# Editing a minibinder against a bacterial transglutaminase-like protein

The target is a bacterial transglutaminase-like domain-containing protein.

Target sequence: MKEFLQPGRYIDSAHPAVIEFAARNSSGNTERERAVSLYYAVRDAIRYNPFLDFSRDEAYRASACLAAGEGFCVGKAALLAACARAEGIAARVGFADVKNHLTTPALRERMGTDLFVYHGYAELLLEDKWVKATPAFNLALCRRFGVKPLEFDGREDSIFHPFDEQDRRHMEYLRDRGSHADVPAAEIMQAFREAYPVLYGLGKDAAKERFG

Starting binder sequence: REERLEEIRSLGYTKEQVEFLFVYVRSFLGNVTPEQFLEGAFPDFTEEEIYEALGFDDEDIAFMDSLR

All structures and binding effects here are predicted by computation, not measured at the bench.

## Design 1

The starting binder is the parent. The edits are serine 27 to glycine and phenylalanine 63 to asparagine. Ser27, in helix 2, hydrogen-bonds to the target's Asn100 and Thr103 and touches Phe116; Phe63, in helix 5, rests on target Arg110.

Swapping in this pair is predicted to leave a weaker binder. Both new residues only graze the target, and the pose shifts. Lost side-chain contact or glycine's flexibility within a helix could be responsible.

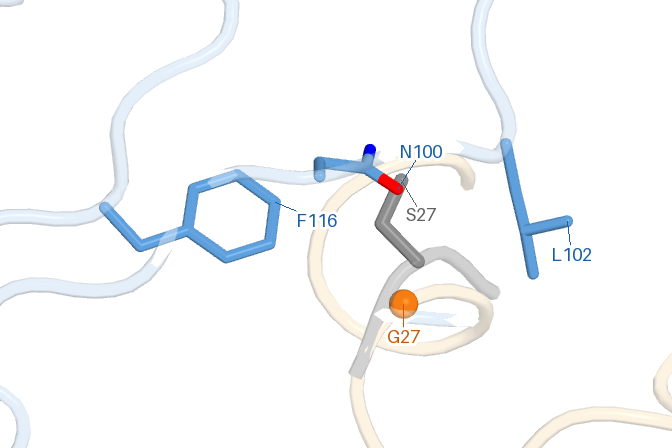
Serine 27 to glycine near target Asn100, Leu102 and Phe116, with the parent overlaid on the new pose (old side chain gray, new orange, target blue). Here and below, any dashes link polar atoms that lie close in one sampled model; the description keeps to bonds found in a majority of the models.

## Design 2

Helix 2 takes leucine 21 to asparagine and valine 25 to phenylalanine. Leu21 lies against the target's Pro50, Phe51 and Leu199, and Val25 against its Phe145.

The variant, modelled with the target, seems a weaker binder. Asn21 loses Leu199, while Phe25 reaches further target residues, including Tyr48, Phe137 and Leu141. The pose moves, perhaps to accommodate the larger ring, though the edits' effects cannot be separated.

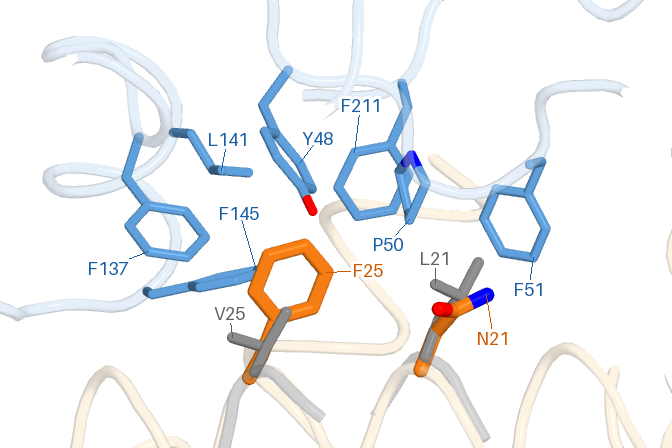
Leucine 21 to asparagine and valine 25 to phenylalanine near target Pro50, Phe51 and Phe145, with the parent overlaid.

## Design 3

The edit is glutamate 39 to leucine, in helix 3. Glu39 leans on the target's Arg144.

This variant is expected to bind more weakly than the parent. Leu39 hardly reaches Arg144, and the binder shifts. Although Glu39 forms no salt bridge, its negative charge probably suits this positive neighborhood better than a hydrocarbon does.

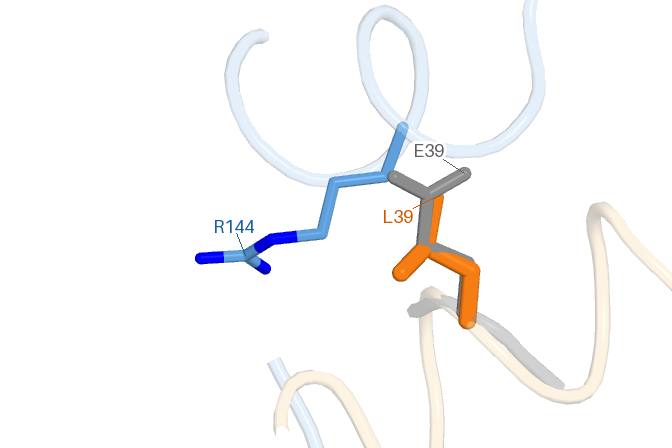
Glutamate 39 to leucine beside target Arg144, with the parent overlaid.

## Design 4

The edit is leucine 29 to isoleucine. Leu29, in helix 2, nestles among the target's Phe137, Phe145 and Phe160.

Swapping in isoleucine is predicted to weaken binding. Ile29 keeps Phe137 and Phe145 but misses Phe160, and the pose shifts. Isoleucine branches closer to the backbone, so it likely fills this aromatic pocket less well despite being equally large.

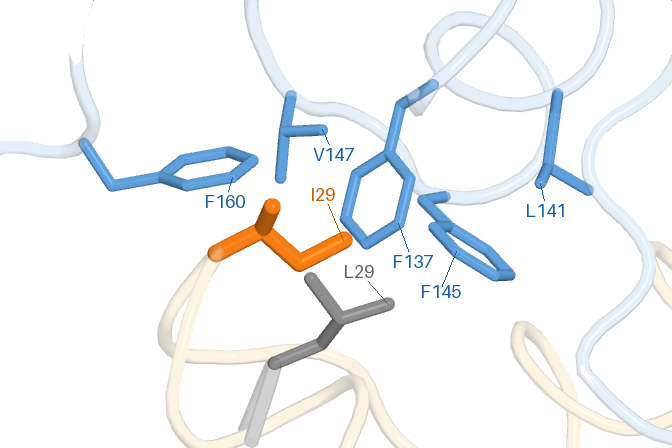
Leucine 29 to isoleucine among target Phe137, Phe145 and Phe160.

## Design 5

The edits are glutamine 17 to tyrosine and phenylalanine 28 to isoleucine, both in helix 2. Gln17 touches the target's Val198 and Leu202. Phe28 fills a target pocket of Val98, Phe116, His119, Phe137, Phe160 and Met171, and its backbone hydrogen-bonds to Asn100.

Modelled in complex, the variant appears to bind more weakly. In a shifted pose, Tyr17 meets target Phe51 and Leu199 and hydrogen-bonds to the Leu52 backbone. Ile28 retains only Phe137 and Phe160. The underfilled pocket is a plausible cause, but Tyr17 may contribute.

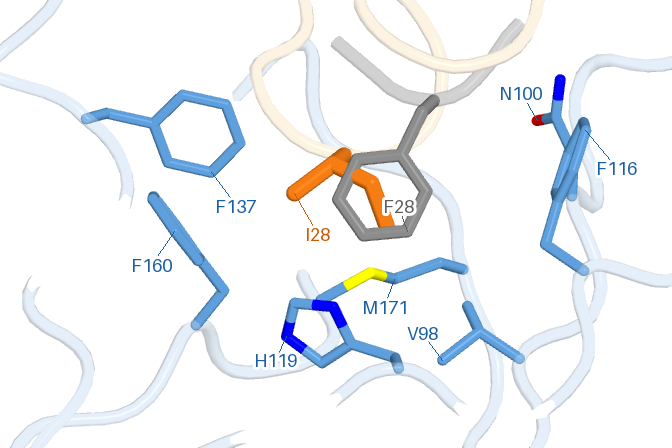
Phenylalanine 28 to isoleucine among target Val98, His119, Phe137 and Phe160.

## Design 6

Helix 2 takes glutamate 16 to glutamine and valine 23 to proline. Glu16 brushes the target's Val198, and Val23 sits against its Leu107, Arg110 and Met111.

The variant is expected to bind far more weakly than the parent. No reliable bound structure emerges. Proline cannot donate the backbone hydrogen bond a helix needs, so it may distort the binder's main contact helix, though it is not tested alone.

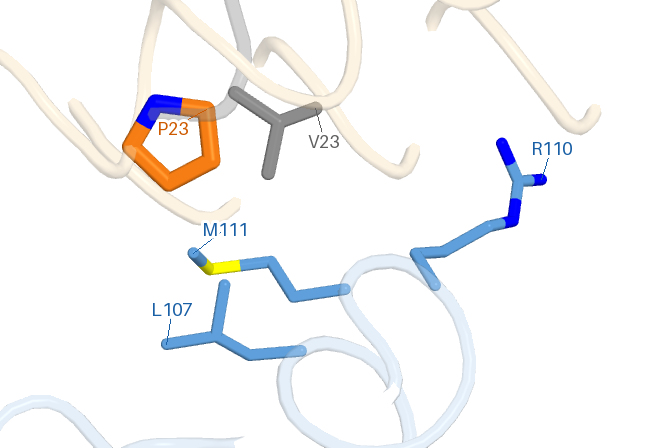
Valine 23 to proline near target Leu107, Arg110 and Met111.

## Design 7

The edit is glycine 40 to glutamate, in helix 3. Gly40 scarcely contacts the target's Arg144.

Swapping in glutamate is predicted to give a stronger binder, and this design becomes the parent. Glu40 forms a salt bridge with Arg144 and lies along target Leu141 and Phe145. It probably supplies both charge pairing and packing where glycine offers neither. The pose shifts too, with binder Tyr24 leaving target Met111 and Tyr196.

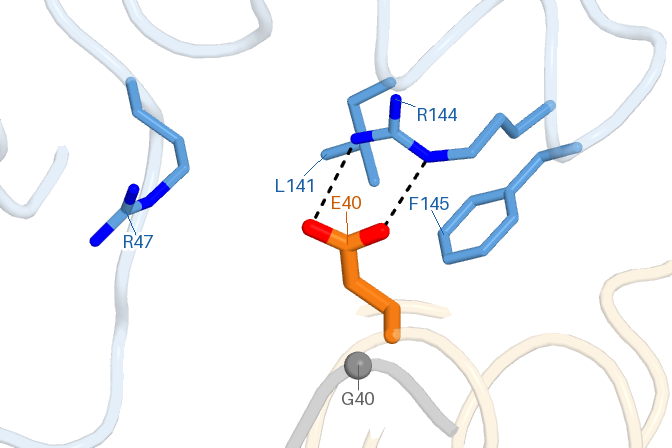
Glycine 40 to glutamate beside target Leu141, Arg144 and Phe145.

## Design 8

The edit is glutamate 59 to methionine, in helix 5. Glu59 makes only glancing contact with the target's Arg110.

The modelled variant seems no different as a binder, so the parent stays. Met59 is just as remote from Arg110, suggesting that this position contributes little in this pose.

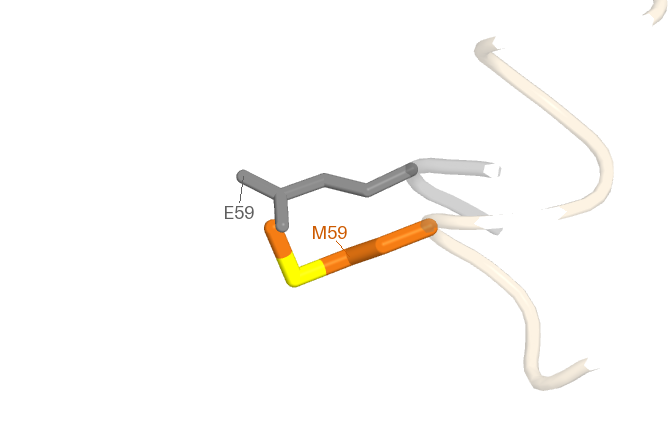
Glutamate 59 to methionine, with no target residue close enough to draw.

## Design 9

The edit is tyrosine 13 to arginine, in the loop before helix 2. Tyr13 rests on the target's Phe51.

This variant is expected to bind more strongly and becomes the parent. Arg13 also rests on Phe51, so the contacts do not explain the gain. An attraction between its positive charge and the aromatic ring is one possibility.

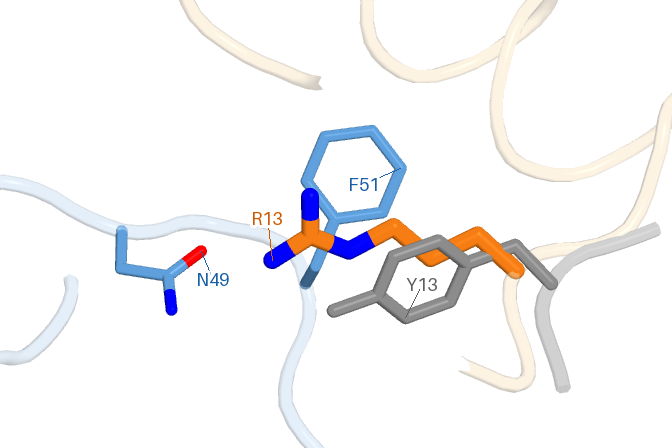
Tyrosine 13 to arginine near target Asn49 and Phe51.

## Design 10

The edits are tyrosine 24 to phenylalanine and phenylalanine 63 to isoleucine. Tyr24, in helix 2, touches the target's Phe116; Phe63 now contacts its Leu107 and Arg110.

Swapping in both is predicted to leave a weaker binder. The new residues keep the same partners, so the cause is unclear. The missing hydroxyl or the smaller side chain at 63 may matter, as may binder Lys15 approaching the like-charged target Arg110.

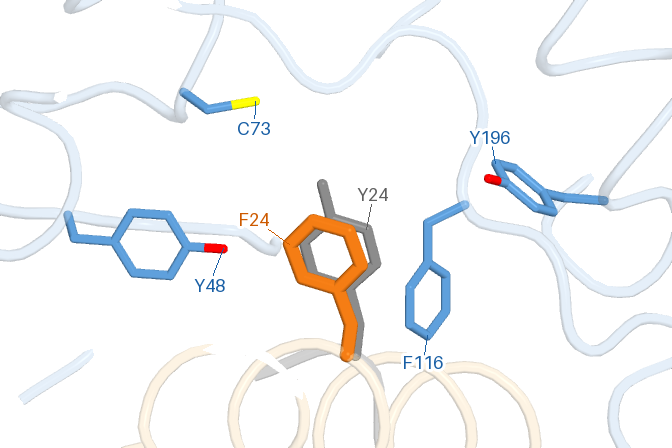
Tyrosine 24 to phenylalanine near target Tyr48, Cys73, Phe116 and Tyr196.

## Design 11

The edit is leucine 29 to arginine. In this parent, Leu29 is surrounded by the target's Phe137, Phe145, Val147 and Phe160.

Modelled with the target, the variant seems a far weaker binder. It finds no dependable pose. Burying a long, charged side chain in this hydrophobic pocket is probably costly; together with Design 4, this suggests that both shape and nonpolar character matter here.

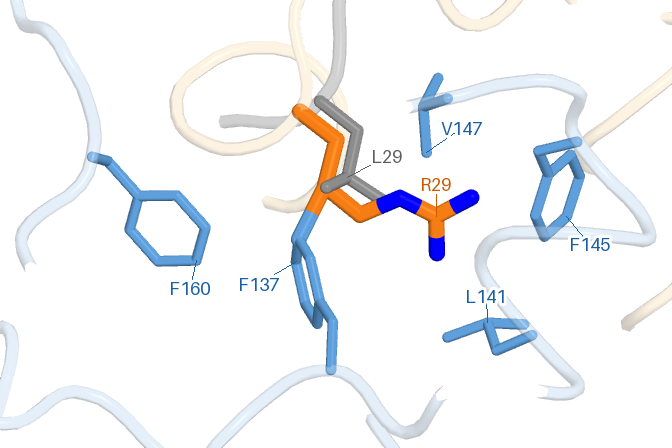
Leucine 29 to arginine among target Phe137, Phe145, Val147 and Phe160.

## Design 12

The edits are glutamate 16 to glutamine and phenylalanine 28 to tyrosine. Glu16 now touches the target's Val198 and Lys204, while Phe28 occupies its pocket between Val98 and Phe160.

Binding is expected to be on par with the parent, which stays. Gln16 keeps only Val198. Tyr28 loses target Phe160 but holds the rest of the pocket and hydrogen-bonds to His119, so either aromatic ring seems to fit. The apparent tolerance of Gln16 also points toward proline as the problem in Design 6.

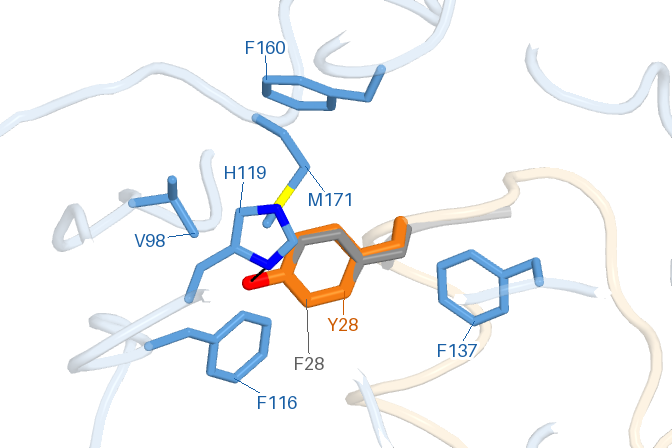
Phenylalanine 28 to tyrosine among target Val98, His119, Phe137 and Phe160.

## Design 13

The edits are leucine 11 to methionine and leucine 21 to asparagine. Leu11, in helix 1, has no consistent contact with the target; Leu21 touches its Pro50 and Phe51.

Swapping in the pair is predicted to strengthen binding, and both edits pass into the new parent. Met11 stays off the interface. Asn21 keeps both partners and hydrogen-bonds to the Pro50 backbone, while binder Tyr24 gains a hydrogen bond to target His119. These bonds may help, but neither edit is isolated. Design 2 also carries Asn21, without its hydrogen bond, so context probably matters.

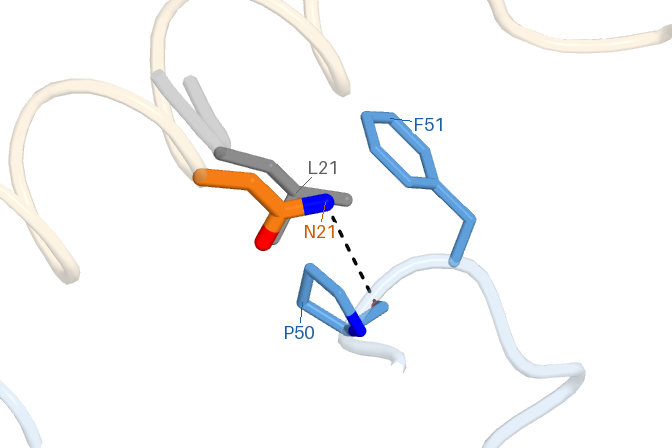
Leucine 21 to asparagine beside target Pro50 and Phe51.

## Design 14

The edit is valine 32 to methionine, in the loop after helix 2. Val32 sits on the target's Phe145.

The modelled complex suggests a weaker binder. Met32 still touches Phe145, but binder Val25 trades that ring for target Phe137. The longer side chain may disturb the packing around Phe145 without finding a new partner.

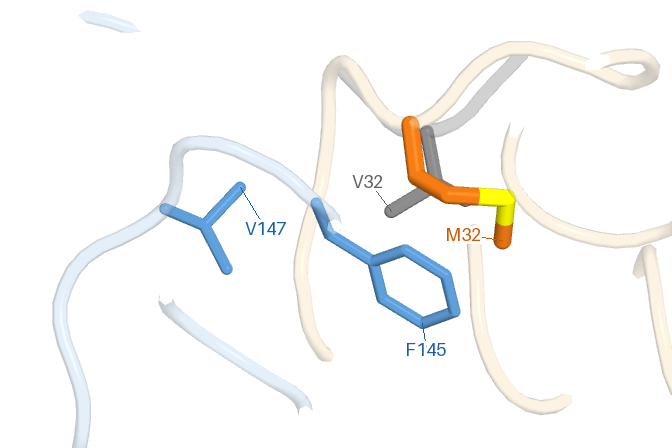
Valine 32 to methionine near target Phe145 and Val147.

## Design 15

The edits are glutamate 40 to aspartate and leucine 67 to valine. Glu40 pairs with the target's Arg144 and touches Leu141 and Phe145. Leu67, near the binder's C-terminus, skims target Leu102.

This variant is expected to show weaker binding than the parent. Asp40 keeps the hydrophobic contacts but loses the salt bridge, and Val67 has no lasting contact. Aspartate is probably too short to reach Arg144, consistent with Design 7, although Val67 may share the cost.

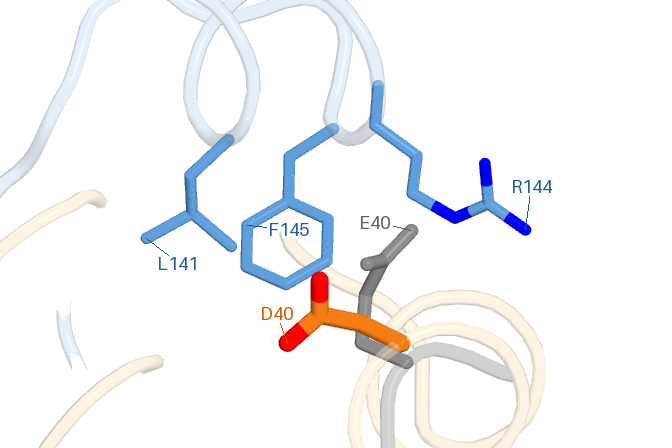
Glutamate 40 to aspartate beside target Leu141, Arg144 and Phe145.

## Design 16

Helix 2 takes arginine 26 to alanine and serine 27 to leucine. Arg26 lies against the target's Leu102, and Ser27 now shares a backbone hydrogen bond with its His170.

Swapping in both is predicted to leave a far weaker binder. Ala26 loses contact. Leu27 presses against target Asn100, Phe116, His170 and Met171, but the His170 hydrogen bond disappears, as does one from the binder's Phe28 backbone to target Arg169. Leucine may crowd out this close backbone approach, though losing Arg26 could also matter.

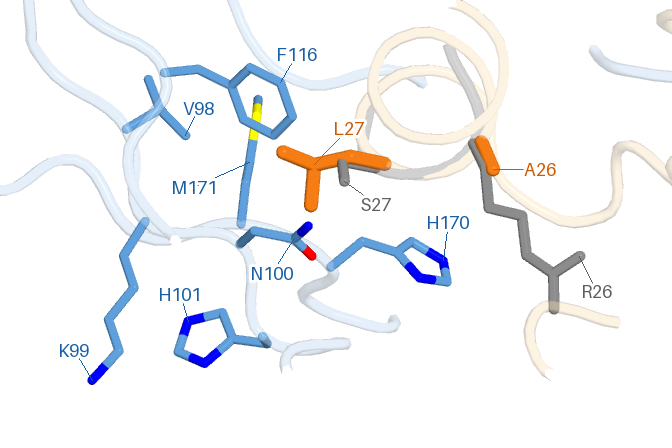
Arginine 26 to alanine and serine 27 to leucine near target Asn100, Phe116, His170 and Met171.

## Design 17

The edit is alanine 41 to glutamate, in helix 3. Ala41 sits against the target's Phe51.

In the model, this variant appears to be a far weaker binder. Glu41 keeps Phe51 and gains a salt bridge with target Arg47, but binder Val23, Val25 and Phe28 lose target Phe116, Tyr48 and Phe160, respectively. A larger, charged group beside Phe51 probably costs more than the bridge returns.

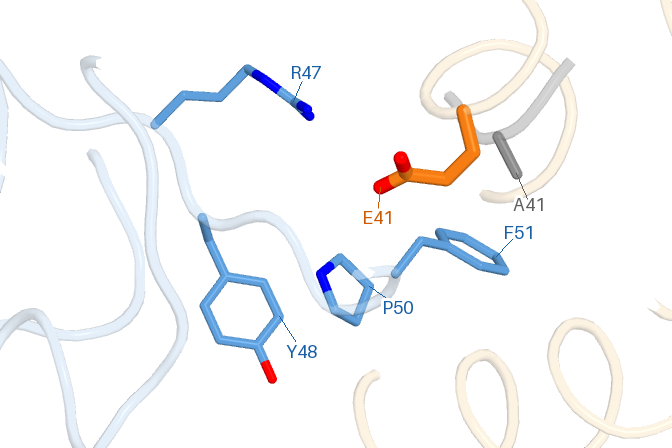
Alanine 41 to glutamate near target Arg47, Pro50 and Phe51.

## Design 18

The edit is valine 18 to glutamate, in helix 2. Val18 also contacts the target's Phe51.

The variant is expected to bind far more weakly than the parent. No trustworthy complex is obtained. As at position 41, a carboxylate likely suits the hydrophobic surroundings of Phe51 poorly.

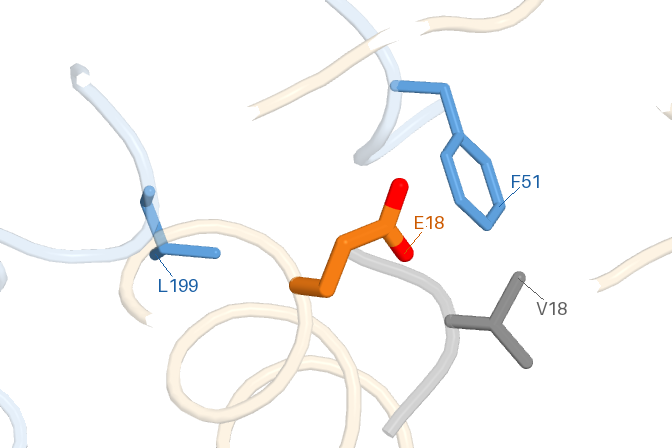
Valine 18 to glutamate near target Phe51 and Leu199, with the variant overlaid on the parent's pose.

## The best design and what the target wants

Design 13 is the best overall, with a confidently modelled interface and far stronger predicted binding than the start. It carries leucine 11 to methionine, tyrosine 13 to arginine, leucine 21 to asparagine and glycine 40 to glutamate.

Final binder sequence: REERLEEIRSMGRTKEQVEFNFVYVRSFLGNVTPEQFLEEAFPDFTEEEIYEALGFDDEDIAFMDSLR

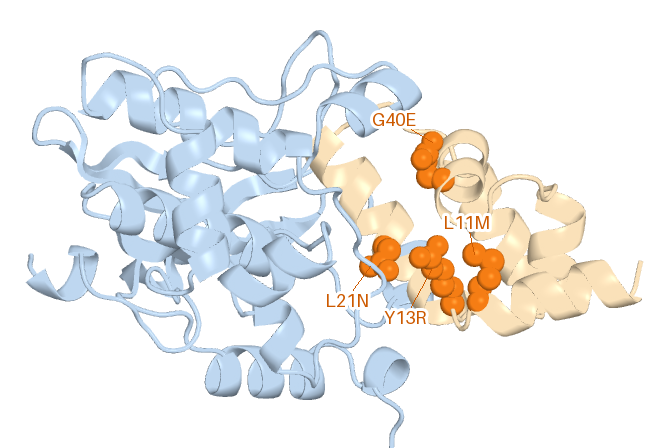
The final complex, with the target pale blue, the binder pale orange and side chains that differ from the start as orange spheres.

The predictions favor an unbroken helix 2 laid along the target's aromatic surface. Binder position 28 suits phenylalanine, or apparently tyrosine, in the pocket lined by target His119, Phe137 and Met171. Position 29 prefers leucine among target Phe137, Phe145 and Phe160, with compact valines at 25 and 32 covering Phe145. Binder Tyr24, Arg26 and the small Ser27 seem worth keeping, although each is changed only alongside another edit.

Around target Phe51, the predictions favor small nonpolar residues at binder positions 18 and 41 and arginine at 13. Asparagine at 21 can hydrogen-bond to target Pro50, but its own benefit is uncertain. Near target Arg144, they favor glutamates at binder positions 39 and 40, the latter long enough to form a salt bridge.

They disfavor proline within helix 2, arginine at 29, glutamate at 18 or 41, and extra bulk at 32 and possibly 25 and 27. A new contact, even a salt bridge, may not pay if it unsettles the packing nearby.